# Designing a minibinder against a phenazine antibiotic biosynthesis protein

The target was a bacterial phenazine antibiotic biosynthesis protein.

Target sequence: MKHSDTRENNRKTVKQYMETLGQTRLSRHELFDDEGYGGLWTTDTGEPVVTKTKKRLAEHAVWSLACFPDWQWYNVQIFDTQDPDIFWVECDGKGEINFKGYPKGYYENHFIHYFQFKNGKIFIQKEFMNPCEQFRALGIPVPKIMRVGIPT

Starting binder sequence: MTEEELESKLRTLKFFLEHADDEDDDEESKEAIIFAALRFLILLEKDDDDENEELKEEIKEAATELLSEYLNKK

This is the structural model for those sequences.
Amino acid sequence: MKHSDTRENNRKTVKQYMETLGQTRLSRHELFDDEGYGGLWTTDTGEPVVTKTKKRLAEHAVWSLACFPDWQWYNVQIFDTQDPDIFWVECDGKGEINFKGYPKGYYENHFIHYFQFKNGKIFIQKEFMNPCEQFRALGIPVPKIMRVGIPT
Amino acid sequence: MTEEELESKLRTLKFFLEHADDEDDDEESKEAIIFAALRFLILLEKDDDDENEELKEEIKEAATELLSEYLNKK
């Protein structure tokens, strides 16, 4: 398989990831390498929350559907890199957020995703977003930063 | 539920069954898989669509087998 075919097939897989909606999210782990991992890099603690292995990602999908039952990605833009195995995505996301211990809310955010492939499967997926928007959706107060004297 | 959604559930249950003999499962994994099987059975019971009965029966069988496997684990 030529490098251009590899990049094209990997890009199709990124597109499939971003277009997987509803209950078919349960099988999205099939796009991952057996030892692949993914998670959230922008957390309230400053440490990534990572789900490692295809099996763990399958388990995570069950949690995700319960917590975000109607989640949708939109305004998806996929960016190639010089490496046929590496992609960046800018997108928006929206849907119900239903976390245990919080009132049901509506959540919208702006996202960047990183994808690294190994042998045609996702090996690394990283999500980056603004945690303050999730706090707002959960009804958690978000303090304002005073930027006096900073040109805007 | 659509045929694609039912196929997704079935593939996931079969994937969990294929790994049910793994000794690596911790308590969180066991709880997640048991919850998934129970949730799928509940969702199928509430589904009043008469289409795809063969797939629905396969899902019920896989979920029931998965529960049996994981409830017998320590």

All structures and binding effects described here were computed, and however reasonable they seem, none was measured.

## Binder helices 1 and 2 at the target surface

The first mutant carried A32I in helix 2 of the starting design, which had no reliable pose from which to read contacts. The edit was predicted to improve binding greatly. I32 rested against target E59, V62 and W63, suggesting that the larger nonpolar side chain reached a patch that alanine could not. This mutant became the current lead.

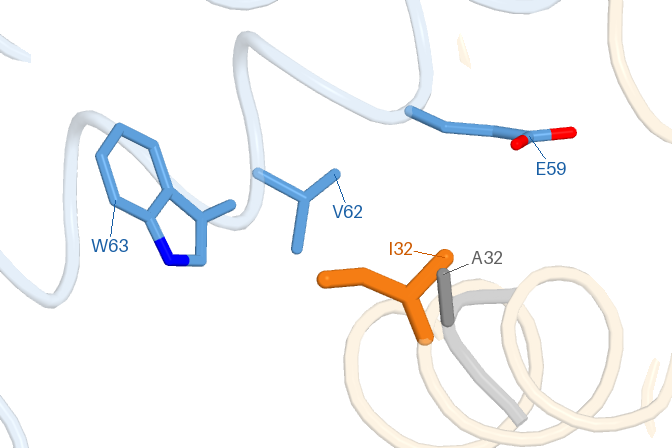
A32I beside target E59, V62 and W63, with the old side chain gray, the new one orange and target residues blue. Each close-up shows one of several predicted models, with close polar atoms joined by dashes; the description keeps to bonds found in a majority of the models.

F16M replaced a helix 1 ring that lay against target A58, E59 and V62. It was predicted to be very damaging. Methionine only grazed target A58 and V62, and binder I32 lost target W63. A flexible chain probably could not replace the ring's broad surface.

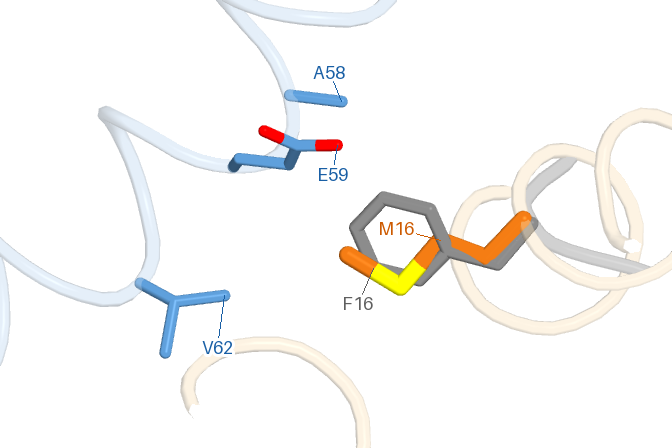
F16M with target A58, E59 and V62.

S8N, I33V and Y70D came together. Binder S8, in helix 1, touched target T24 and hydrogen-bonded to target S27, including its backbone. Binder I33 (helix 2) brushed target K55 and E59, and binder Y70 (helix 3) brushed the same lysine. The combination was predicted to impair binding severely. No reliable pose remained, and although disrupting the serine's bonds was a plausible cause, no edit was isolated.

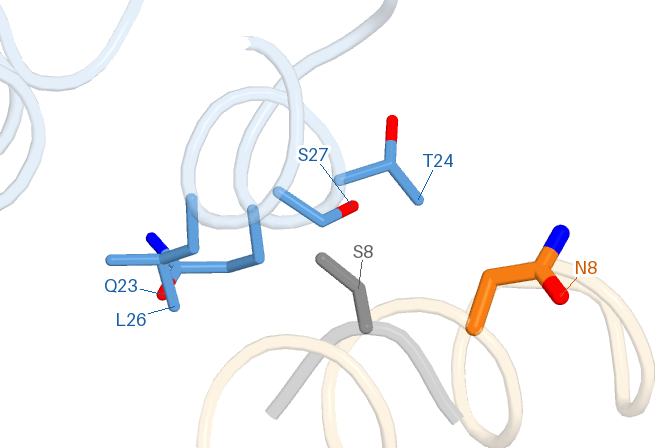
S8N overlaid on the current lead's pose, with target Q23, T24, L26 and S27.

Another mutant combined F15I, I33F and F40L. Binder F15, in helix 1, nestled among target H29, K54, K55 and A58. In helix 2, I33 skimmed target K55 and E59, while F40 met target L26. Binding was predicted to diminish sharply, and the binder could not be placed with confidence. Losing either ring or adding bulk at position 33 might have been responsible.

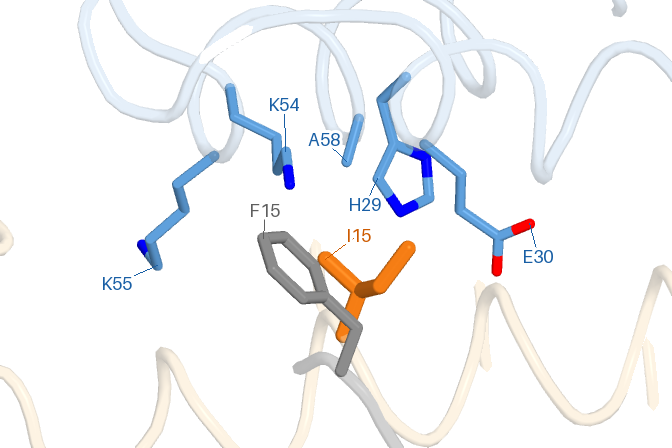
F15I overlaid on the current lead's pose, with target H29, E30, K54, K55 and A58.

F16R put a positive charge where the binder's ring met target A58, E59 and V62. This was predicted to be very harmful. No dependable pose emerged, suggesting that possible pairing with the glutamate could not make up for lost nonpolar packing.

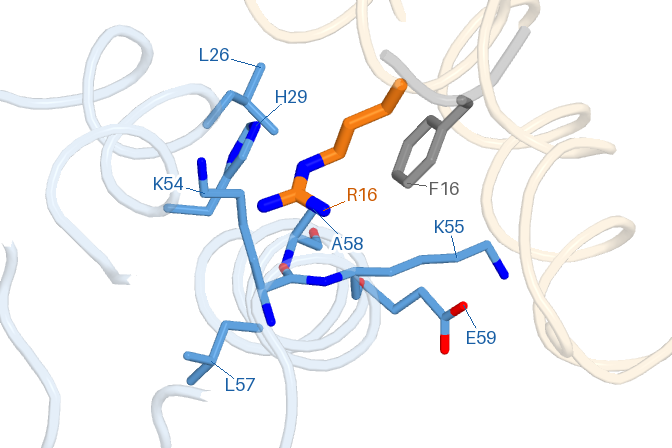
F16R overlaid on the current lead's pose, with target L26, H29, K54, K55, L57, A58 and E59.

## The binder's loop and its flanking helices

D26A removed a loop carboxylate that formed a salt bridge with target R56. The edit was predicted to be harmless, but brought no gain and was not kept. A26 made no lasting target contact, so the bridge probably contributed little, as is common where water competes for the charges.

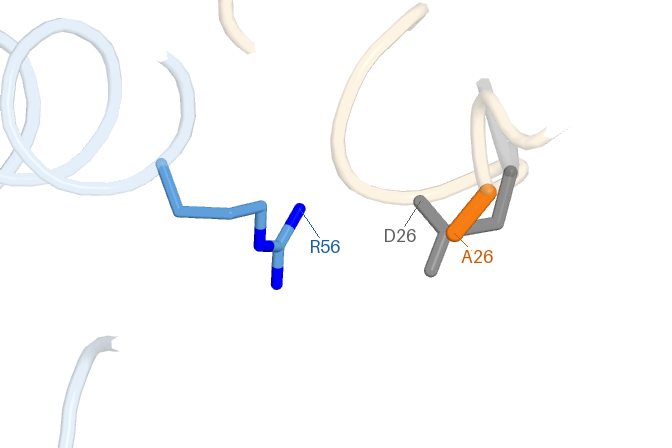
D26A with target R56.

In helix 1, T12N changed a residue that hydrogen-bonded to the backbone of target L26. It was predicted to impair binding greatly, and left no trustworthy pose. Asparagine can also form hydrogen bonds, but lacks threonine's methyl group and may have been too polar here.

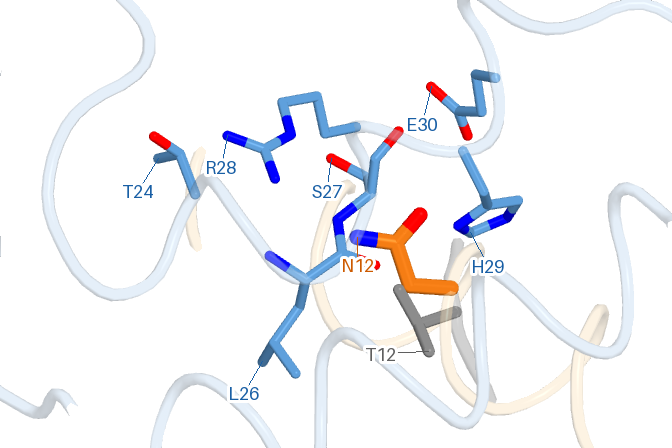
T12N overlaid on the current lead's pose, with target T24, L26, S27, R28, H29 and E30.

S29N enlarged a helix 2 serine that hydrogen-bonded to target R56 and E59. The edit was predicted to be highly damaging. N29 touched both residues without those bonds. Binder H19 gained a backbone hydrogen bond with target K55, and binder D24 and D25 engaged target R56, but binder D26, I32 and F35 lost target R56, W63 and V62, respectively. The larger side chain apparently shifted the interface, and the new polar contacts did not compensate.

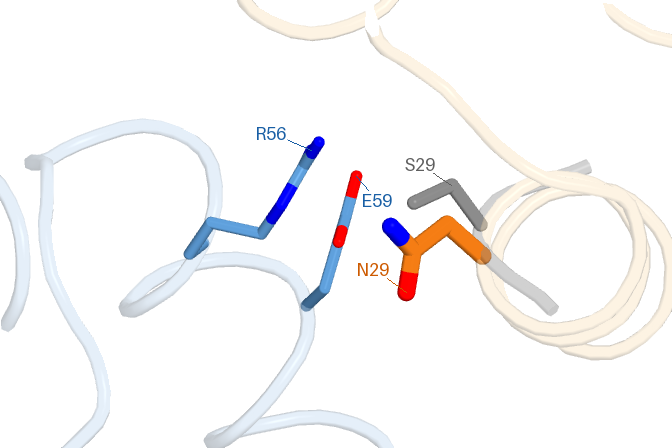
S29N with target R56 and E59.

R11K altered a helix 1 arginine that hydrogen-bonded to target S27 and lay along target E30, forming a salt bridge. Binding was predicted to diminish greatly. K11 scarcely reached the glutamate, and binder S8 lost its bond to the backbone of target S27. Arginine's reach and branched tip probably mattered beyond its charge.

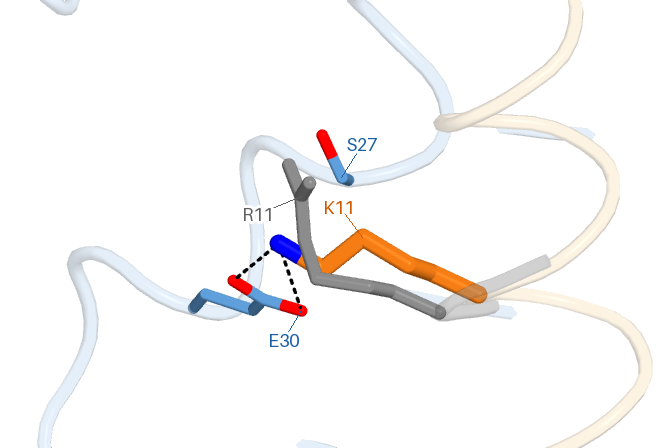
R11K with target S27 and E30.

T12L, F40A and N72S were tried together. Binder T12 bonded to the backbone of target L26, binder F40 leaned on that leucine, and N72 in binder helix 3 had no stable target contact. The set was predicted to be very harmful. With no reliable pose, this mutant alone could not show which edit was responsible.

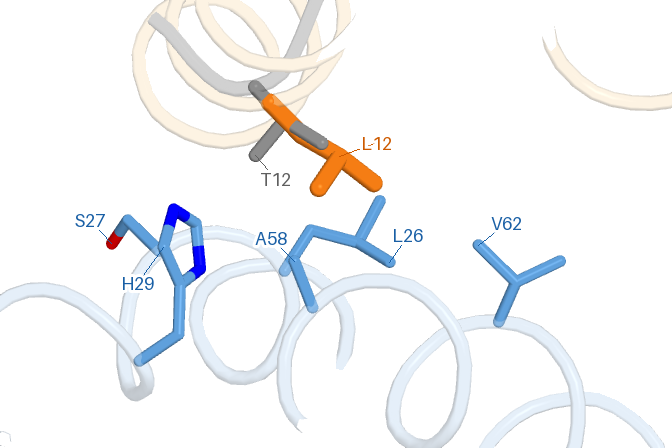
T12L with target L26, S27, H29, A58 and V62.

F16H exchanged the ring against target A58, E59 and V62 for a smaller, more polar one. It was predicted to impair binding severely, and no convincing pose was found. Together with methionine and arginine, histidine suggested that this site needed both breadth and nonpolar character.

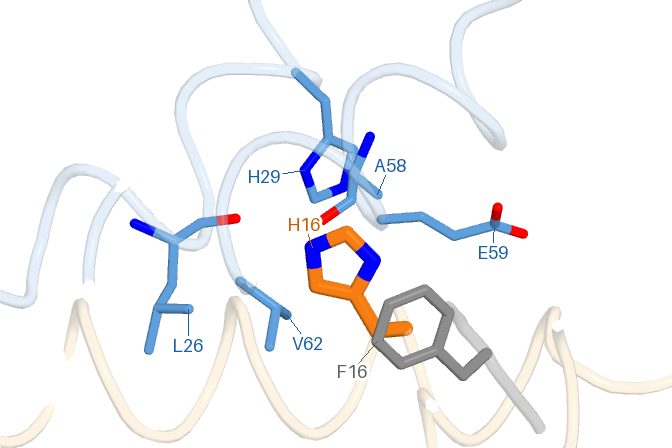
F16H overlaid on the current lead's pose, with target L26, H29, A58, E59 and V62.

S29D introduced a negative charge where serine bonded to target R56 and E59. The edit was predicted to be harmful. D29 formed a salt bridge with the arginine, which binder D26 released, but also pressed against the like-charged glutamate. Repulsion and lost hydrogen bonds probably outweighed new contacts from binder T12, D22 and I33 to target H29, K55 and E59, respectively.

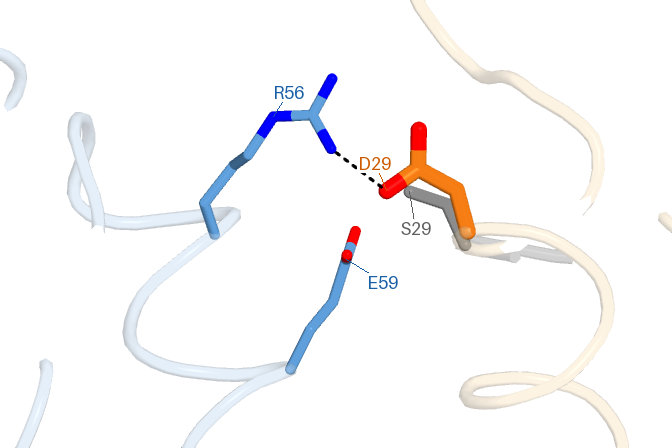
S29D with target R56 and E59.

H19D changed a helix 1 residue resting on target K55. It was predicted to diminish binding. D19 still touched the lysine but formed no salt bridge, and perhaps covered its hydrocarbon stem less well than a ring. The current lead still carried only A32I.

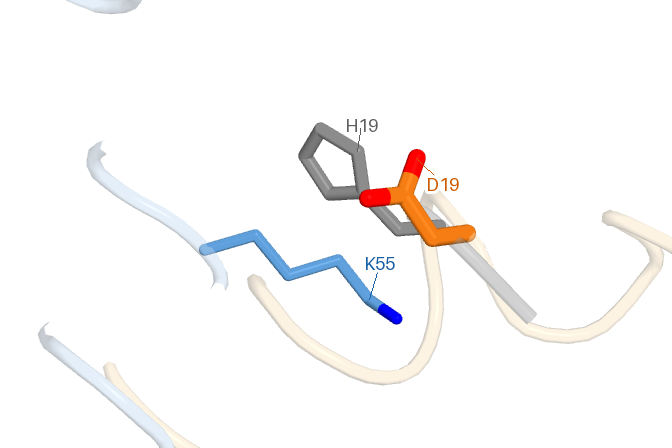
H19D with target K55.

## Positions along the binder's three helices

T12L alone replaced the threonine bonded to the backbone of target L26. It was predicted to boost binding greatly. L12 fitted against target L26 and A58, although binder S8 lost its bond to the backbone of target S27 and binder F16 lost target V62. Nonpolar packing apparently outweighed these losses and threonine's hydrogen bond. The earlier combination containing T12L had therefore probably suffered from its other edits, most plausibly F40A. This mutant became the current lead.

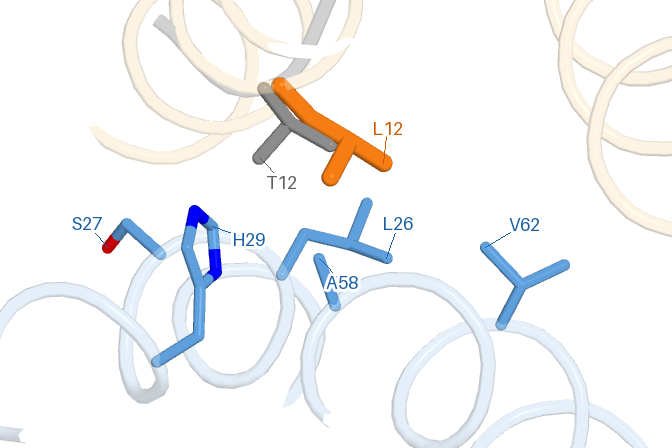
T12L with target L26, S27, H29, A58 and V62.

E53Q neutralized a helix 3 residue with no persistent target contact. It was predicted to be tolerated, leaving binding about the same. Q53 made no steady contact either, which likely explained the result, and it was not retained.

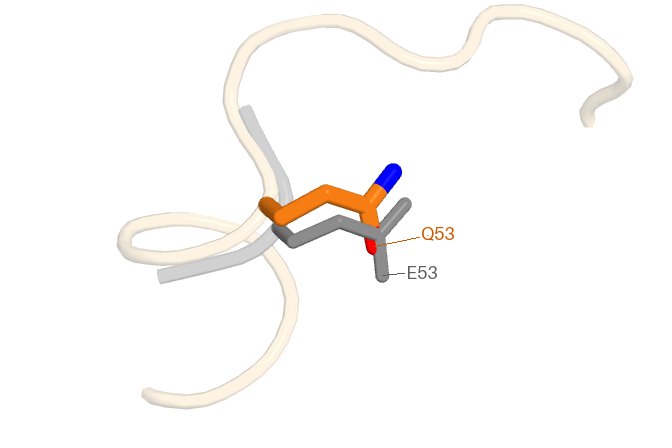
E53Q, with no target residue near enough to draw.

R11M, L12I and F15Y all fell in helix 1. The arginine bonded to target S27 and E30, the leucine met target L26 and A58, and the phenylalanine touched target H29, K54, K55 and A58. Together the edits were predicted to be very damaging. Each position kept its neighbours, I12 added target H29, and Y15 hydrogen-bonded to the backbone of target K55. M11, however, lacked arginine's hydrogen bond and salt bridge. That loss echoed R11K, although the other edits could have contributed.

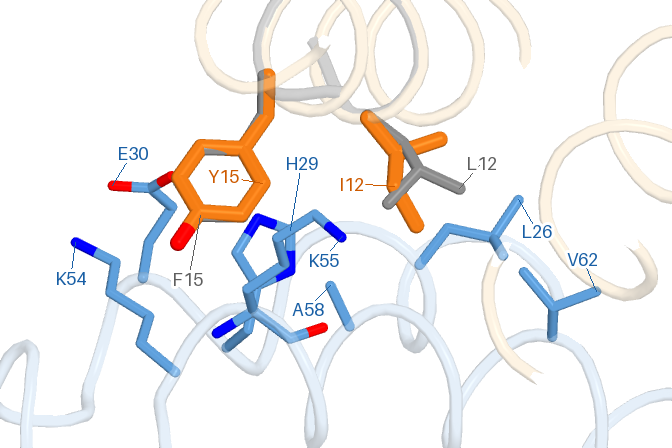
F15Y and L12I with target L26, H29, E30, K54, K55, A58 and V62.

The next mutant combined F16A, A36I and Y70H. Binder F16 covered target A58 and E59, binder A36 in helix 2 met target V62, and binder Y70 grazed target K55. The set was predicted to impair binding greatly, and gave no dependable pose. Losing the ring matched earlier results at position 16, but crowding at position 36 was also possible.

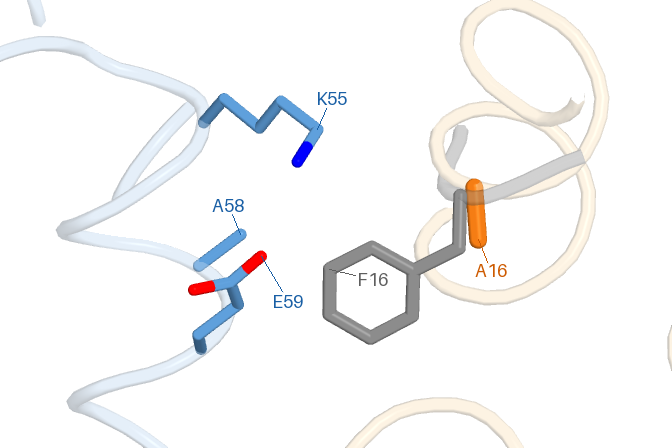
F16A with target K55, A58 and E59.

E5T shortened a helix 1 residue lying against target Q23. It was predicted to be harmless, with no appreciable gain. T5 kept that contact, suggesting that the charge was dispensable, and the current lead stayed unchanged.

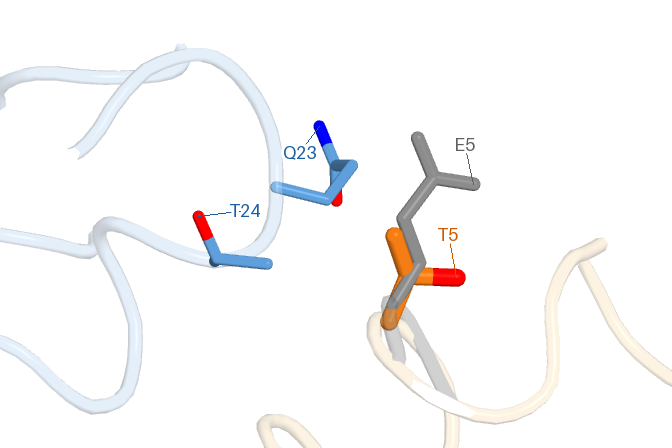
E5T with target Q23 and T24.

K9I and H19F in helix 1 accompanied F35Y in helix 2. Binder K9 hydrogen-bonded to target Q23, while binder H19 and F35 touched target K55 and V62, respectively. The combination was predicted to be advantageous. I9 now packed against the glutamine, F19 stayed on the lysine, and Y35 reached target A66 as well as V62. Binder E5 gained a bond to the backbone of target Q23, binder F16 regained target V62, and binder R11 lost its bond to target S27. Broader nonpolar contact may have helped, but no single edit could be credited. All three were kept.

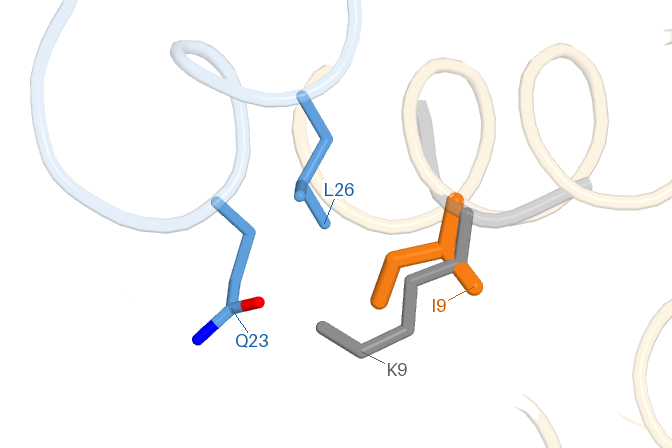
K9I with target Q23 and L26.

## The interface as a whole

The best design carried K9I, T12L, H19F, A32I and F35Y. It had a confidently modelled interface and was predicted to bind far better than the start.

Final binder sequence: MTEEELESILRLLKFFLEFADDEDDDEESKEIIIYAALRFLILLEKDDDDENEELKEEIKEAATELLSEYLNKK

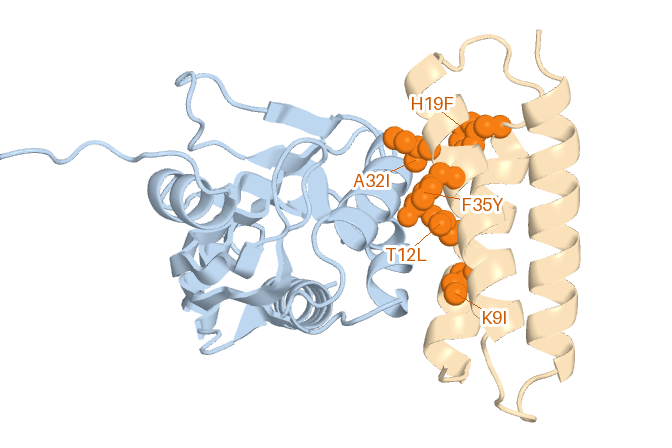
The final complex, with the target pale blue, the binder pale orange and side chains that differ from the start as orange spheres.

The predictions favored a nonpolar face on binder helices 1 and 2: leucine at 12 against target L26 and A58, phenylalanine at 16 against target A58, E59 and V62, and isoleucine at 32 against target E59 and V62. Binder I9, F15, F19, Y35, A36 and F40 extended this face, though their support came only from combined edits.

Among polar binder residues, the predictions favored arginine at 11, paired with target E30, and a small, neutral serine at 29, bonded to target R56 and E59. Binder positions 5, 26 and 53 each tolerated the edit tried. The changes predicted to be worth avoiding were flexible or polar replacements at 16, asparagine at 12 or 29, aspartate at 19 or 29, and lysine at 11.